# Fitting a helical minibinder to a winged helix protein

Our target was a winged helix DNA-binding domain-containing protein from Ferroplasmaceae: MDNNIQKELTDLLRQISVEISNTPMDSSSRLIIIMALAVSKRMKLSDLMKVTGCGKGSIENHISKLESYGFIKTEKISFFKSPRVYAELTDSGKKFYENYLQLVGKFLKDSESKEDHT

We started from this 85-residue minibinder: EEAEEVFRLLKRLQKPIHRAGSILEEIGEIDPDDEEDVEKLRELIRELKEAFREMLEILKLLEKIAEGRADERRFARRALRRFRR

In silico complex, binder last:
Amino acid sequence: MDNNIQKELTDLLRQISVEISNTPMDSSSRLIIIMALAVSKRMKLSDLMKVTGCGKGSIENHISKLESYGFIKTEKISFFKSPRVYAELTDSGKKFYENYLQLVGKFLKDSESKEDHT
Amino acid sequence: EEAEEVFRLLKRLQKPIHRAGSILEEIGEIDPDDEEDVEKLRELIRELKEAFREMLEILKLLEKIAEGRADERRFARRALRRFRR
């Protein structure tokens, strides 16, 4: 691998890592929650448990951290005897998702110009 | 059926995302002055590309399902916008 391309790819990977480290995304489960909400718009907490494989306590902790950082908002609907909690992305959460995918896409593009000649 | 496919695809994200995170941690430990670490970095980058490609492929499939639903709403909204003038 060319040293100049290797440096550029390392810089991109550092940006991806910083994006994750500067946010509550140090858990794969929290990143999956962001992606699920980006695709599905709005989801019940119980559905997020199924998607992540997290138990109730674990999912509640992830949701609390994401909400406190401003990436998601929740709504509790307690009209029925069993309240339901729904989550959806804020504008900040949407921007994080878009920026993360943009960095990943640039990494793949830059690394393919060296290894994959098609 | 679509809802079940969306859930199945979302669950499939776990492996590539977990793999990518683990690889990024290993890359963060690379010593750029060590020749053996430079060769290790090449393999880590190759593995990361595979994880990211799998992740993006799954997200693309999910977006296609969501876009199918949105096309009906966008068509109706596009018609409404033409009455703004």

Let me walk you around the site. The binder's first helix ran from target D47, K50 and V51, past target I32 and M35, to target L13. Its second helix covered the hydrophobic target residues V104, F107 and L108, with the acidic E112 and E115 at the edge of that patch.

Every structure and binding effect I describe was computed, not measured. Each variant carried mutations to the parent sequence, meaning the best binder so far.

## The hydrophobic face and its acidic edge

We began with K11Y, I17Y and L24W. My guess, from the prediction, is that they weakened binding greatly. In the parent sequence, K11 had rested on target K50 and V51, I17 on target S28, L31, I32 and M35, and L24 on target L13. The variant could not be placed reliably, so I can only suggest that the aromatic rings overcrowded the first helix's face.

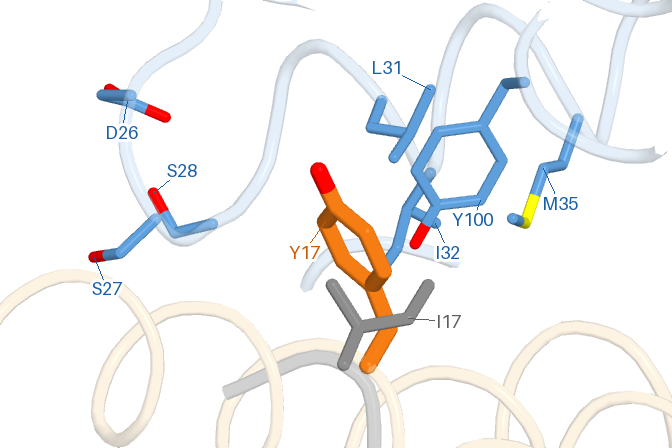
I17Y near target S28, L31, I32 and M35, with the old side chain gray, the new one orange and target residues blue. Dashes in these pictures mark polar contacts in a single prediction; the text follows the consensus of the predictions, so the two can differ.

Here's the takeaway for K49P, F52G and L62M: predicted binding deteriorated sharply. Binder 49 lost its salt bridge to target E115, and binder 52 gave up target I16, V104 and F107, while M62 still met target V39. Proline and glycine both tend to destabilize helices, so the second helix itself may have suffered.

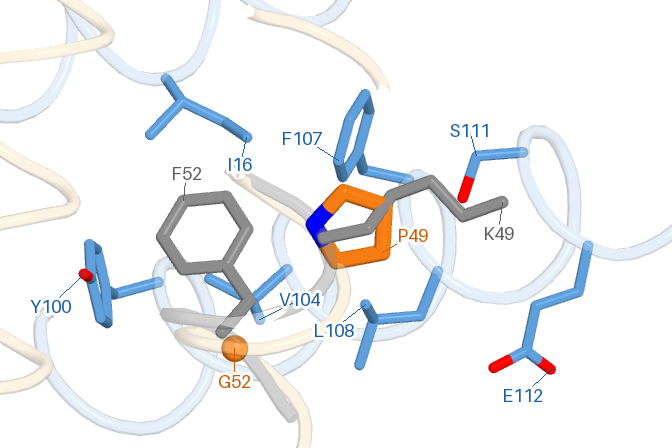
K49P and F52G beside target I16, V104, F107 and L108.

For binding to the target, R53K, E63T and R85M were predicted to be roughly neutral. Lysine preserved arginine's contact with target L108 and its salt bridge to target E112, suggesting that either positive side chain would serve. Binder 63 and 85 had no lasting contact before or after.

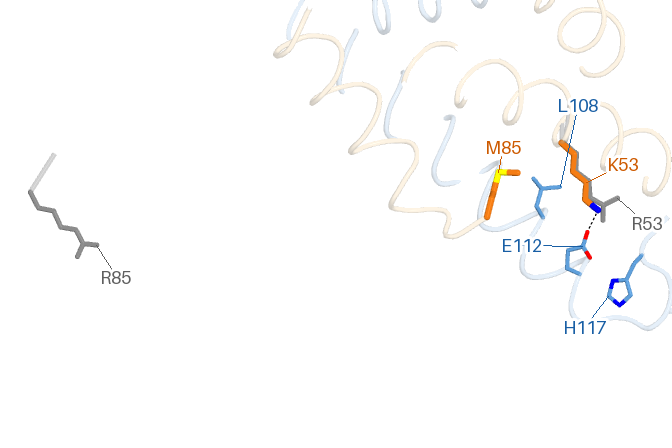
R53K and R85M, with target L108, E112 and H117.

Next came L13E, V38T and F52M, which I would expect to weaken binding, given the computation. Binder E13 still lay against target M35, T38 made a backbone hydrogen bond with target Q6, and M52 fell short of target I16. A carboxylate against methionine was a plausible cost, though I couldn't separate it from the other mutations.

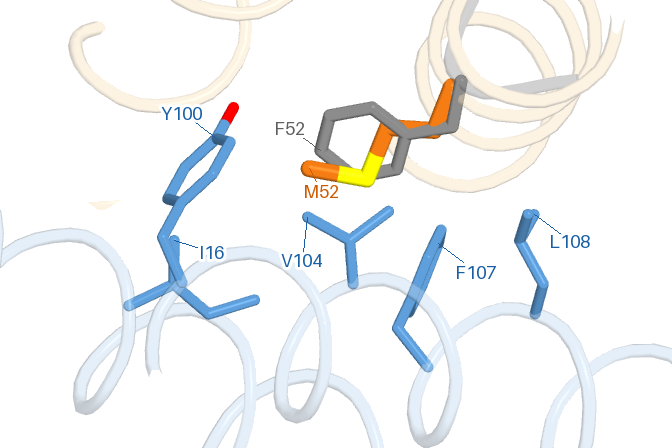
F52M among target I16, V104, F107 and L108.

With H18G, I45L and K49L, the message was that modelled binding deteriorated. Binder 18 drew back from target S28, and binder 45 stayed on target F107. L49 kept lysine's packing partners but could not form the salt bridge to target E115, which may explain the decline.

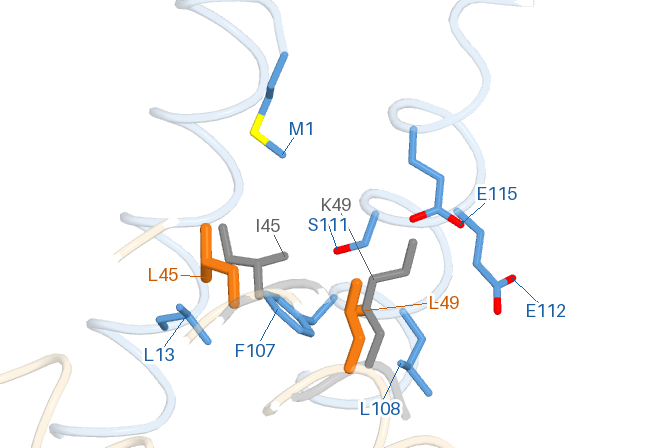
K49L and I45L near target F107, L108, S111 and E115.

## Around target M35 and V51

A3R, I17V and I45L were beneficial for predicted binding, and this variant became the parent sequence. Where alanine had made no steady contact, binder R3 formed a salt bridge with target D47, despite the positive target K44 nearby. The smaller V17 retained isoleucine's partners, and L45 reached target M1 as well as F107. The new charge pair was an attractive explanation, but the three mutations arrived together.

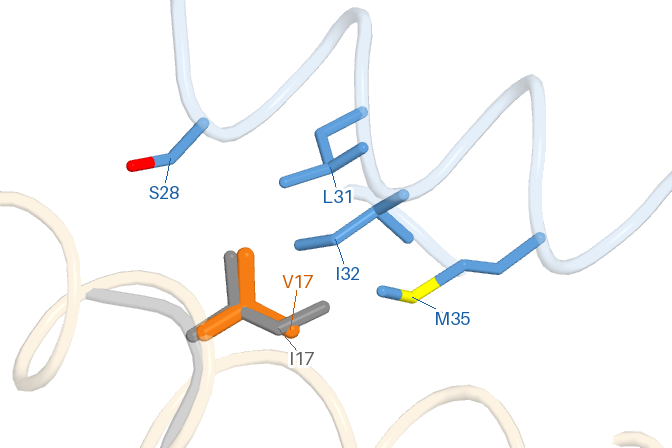
I17V against target S28, L31, I32 and M35.

My reading of K11F, H18R and L59F is that they weakened predicted binding. Binder R18 gained a hydrogen bond to target S29, and F59 added target V39 and Y97. However, F11 only grazed target K50 and V51, and binder V17 lost target M35. The additions apparently did not repay what was disturbed.

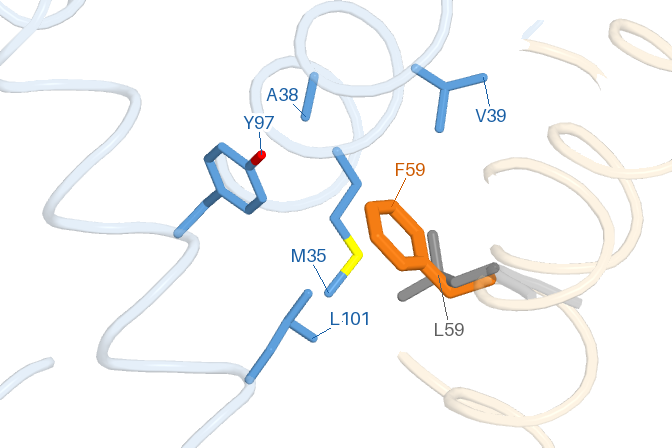
L59F beside target M35, V39, Y97 and L101.

The takeaway for F7N, K11L and F52Y was that computed binding held about steady. Binder 7 went from covering target M43, D47, K50 and V51 to merely brushing V51. L11 let go of target K50, and Y52 of target I16. The contacts didn't explain why these losses cost so little.

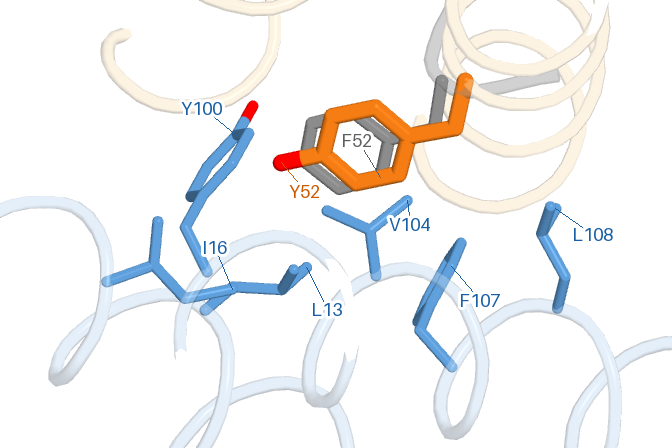
F52Y among target I16, V104, F107 and L108.

For modelled binding, H18G, L48I and R74E were essentially neutral. Binder 18 only skimmed target S28 either way, and binder 74 made no steady contact. I48 sat on target L13 and F107 just as leucine had, as you might expect from an equally sized hydrophobic residue.

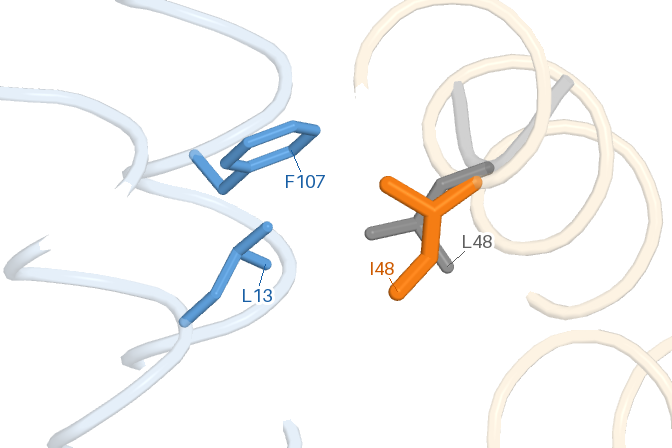
L48I with target L13 and F107.

Then came F7L, L13R and L45M, and my guess from the modelling is that they weakened binding severely. Binder 7 lost target M43 and D47, R13 left target M35, and M45 traded target M1 and F107 for L9. Again a charge at binder 13 accompanied a decline, suggesting that target M35 preferred a nonpolar neighbor.

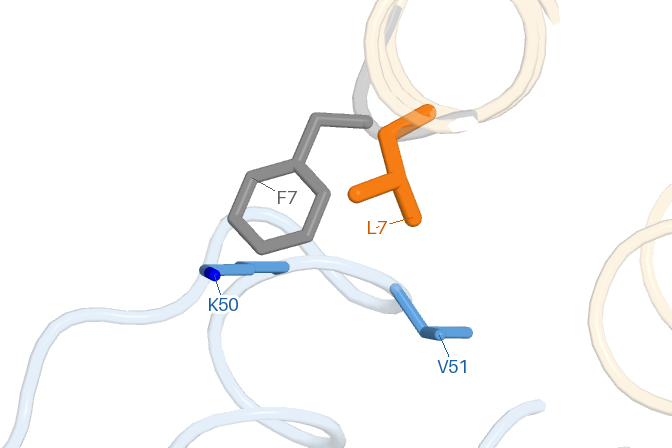
F7L near target K50 and V51, with the old binder laid onto the new pose.

## Target L13 and the flanks of the site

Here's the takeaway for V17A, L24E and L48F: predicted binding fell steeply. Binder A17 no longer reached target L31 and M35, and E24 abandoned target L13 for glancing contacts nearby. F48 kept target L13 and F107. Stripping hydrophobic contacts from the first helix probably hurt, although the larger ring could also have contributed.

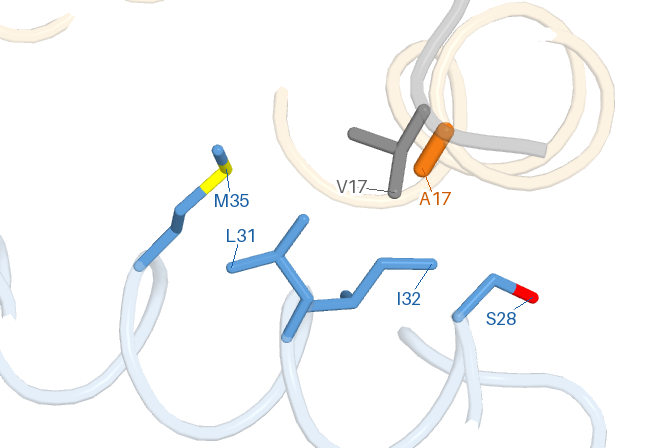
V17A facing target S28, L31, I32 and M35.

F7W, L45F and L48F were strongly detrimental to computed binding. Binder W7 lost target M43, yet F45 spread across target Q6, L9, T10, L13 and F107, and F48 kept its partners. Those contacts alone didn't explain the drop. Perhaps two neighboring rings competed for the space around target L13 and F107.

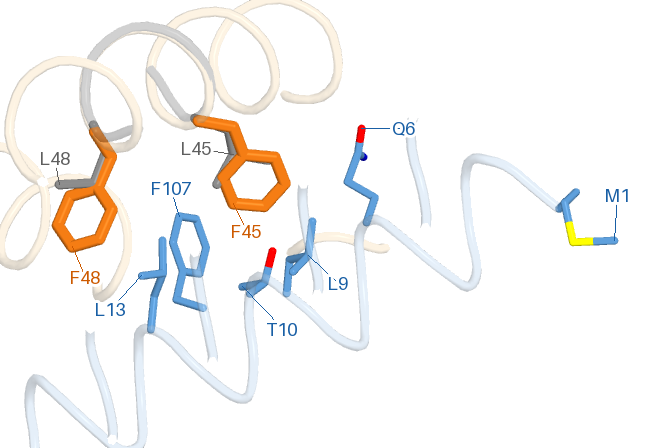
L45F and L48F beside target Q6, L9, T10, L13 and F107.

For F7I, P32E and L62A, my reading is that predicted binding strengthened, and all three were carried into the new parent sequence. In the binder's loop, E32 formed a salt bridge with target R14, where proline had made no steady contact. Binder I7 kept target D47, K50 and V51, while A62 largely withdrew from target V39. With packing reduced, I suspect the charge pair helped, though it was never tested alone.

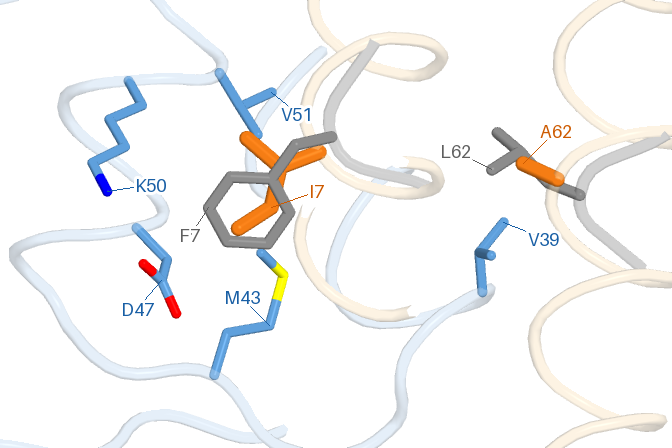
F7I and L62A, with target V39, M43, D47, K50 and V51.

## Along the binder's second helix

The message from A20S, L56M and A76K was that modelled binding stayed about level. Binder 56 kept target V104 and exchanged target L108 for L101, one hydrophobic partner for another. S20 made only a faint new contact with target Y100, and K76 found no steady partner.

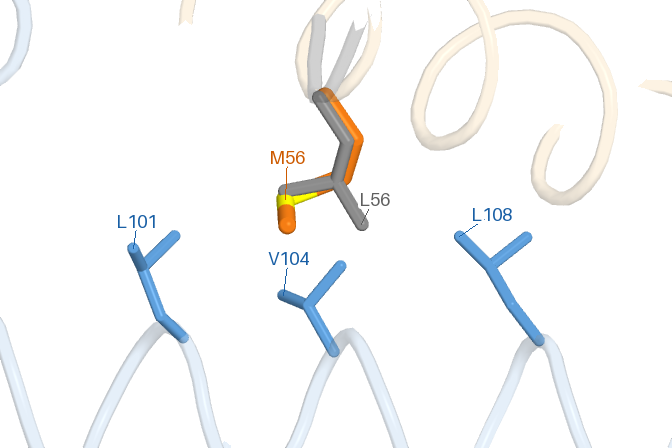
L56M near target L101, V104 and L108.

Combined instead with H18G and I65V, L56M was again about neutral for predicted binding. Methionine made the same exchange, binder 18 still just grazed target S28, and binder 65 stayed out of the interface. Leucine and methionine therefore looked interchangeable at binder 56.

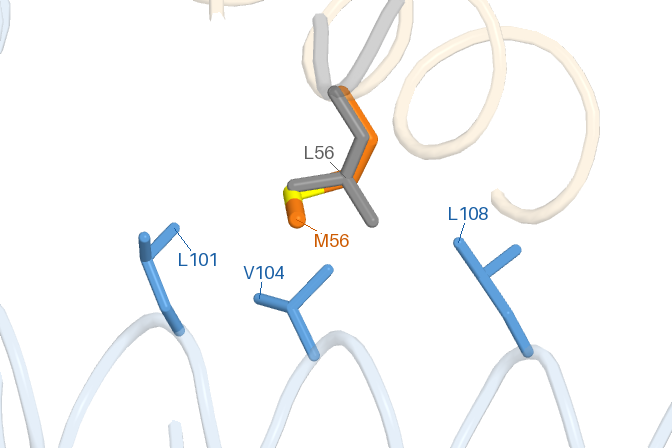
L56M in this variant, alongside target L101, V104 and L108.

My guess for R3P, L48I and F52D, following the computation, is that they left binding about unchanged. Binder 3 lost its salt bridge to target D47, D52 lost target I16 and F107, and I48 kept leucine's partners. Binder E2 picked up target M43, and binder K49 target F107, but that hardly explained such tolerance. Neither the arginine nor the aromatic ring appeared indispensable.

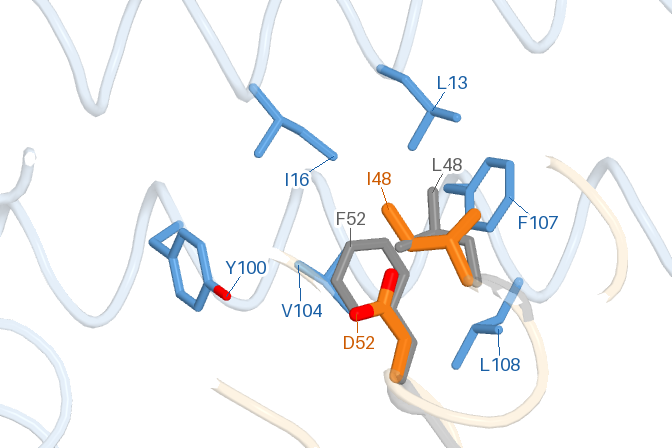
F52D and L48I among target L13, I16, V104, F107 and L108.

The takeaway for L45R, L48I and A66Y was that predicted binding barely moved. Binder 45 left target F107, lay against target L13 and hydrogen-bonded to target Q6 and T10, perhaps an even trade. I48 kept the same partners, while Y66 reached target S40 and K41, where alanine had only brushed target V39.

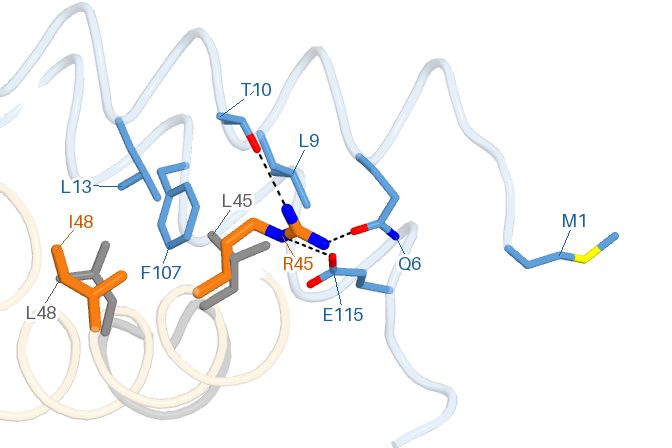
L45R and L48I near target Q6, T10, L13 and F107.

For binding to the target, V38M, L45H and R53K were computed to be about neutral. Binder H45 swapped target F107 for L9, T10 and L13, with a hydrogen bond to that threonine. M38 stayed at the fringe of target Q6, and K53 preserved the salt bridge to target E112. The partly polar surroundings of binder 45 seemed to accept a hydrogen-bonding side chain.

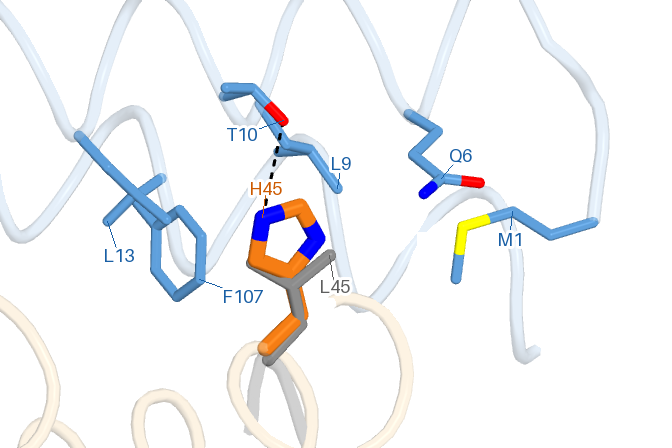
L45H beside target L9, T10, L13 and F107.

## What the target wanted

The best design overall carried A3R, F7I, I17V, P32E, I45L and L62A: EEREEVIRLLKRLQKPVHRAGSILEEIGEIDEDDEEDVEKLRELLRELKEAFREMLEILKLAEKIAEGRADERRFARRALRRFRR

It was predicted to bind better than the starting design, and its interface was modelled with confidence.

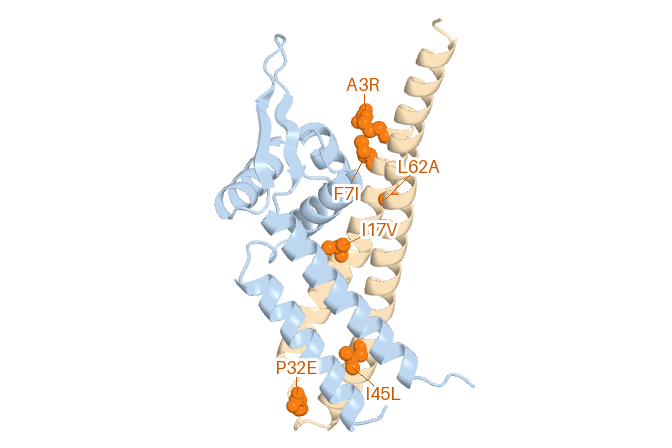
The final complex, with the target pale blue, the binder pale orange and side chains that differ from the start as orange spheres.

So what should you take home? The predictions favored a hydrophobic center of moderately sized side chains, bordered by complementary charges. Because the mutations came in groups, each preference remains an inference.

In the center, they favored leucine at binder 13 against target M35, valine or isoleucine at binder 17 against target L31, I32 and M35, leucine at binder 24 against target L13, and leucine or isoleucine at binder 48 against target L13 and F107. Binder L10, I27 and M55 also supplied packing, and Q14 hydrogen-bonded to the backbone of target V51 and T52, but these were never varied.

Around the border, the favored design paired binder R3 with target D47, E4 with target K50, E32 with target R14, K49 with target E115, and R53 with target E112. Both improvements included a new salt bridge, and both variants that replaced K49 fared worse, although R3 could be lost in one combination. Binder 7, 45, 52 and 56 each tolerated some replacements.

The predictions argued against charge at binder 13 or 24, alanine at 17, aromatic bulk at 17, 24 or 48, and proline and glycine together within the second helix. They favored keeping those central positions aliphatic and looking for charge partners around the edge.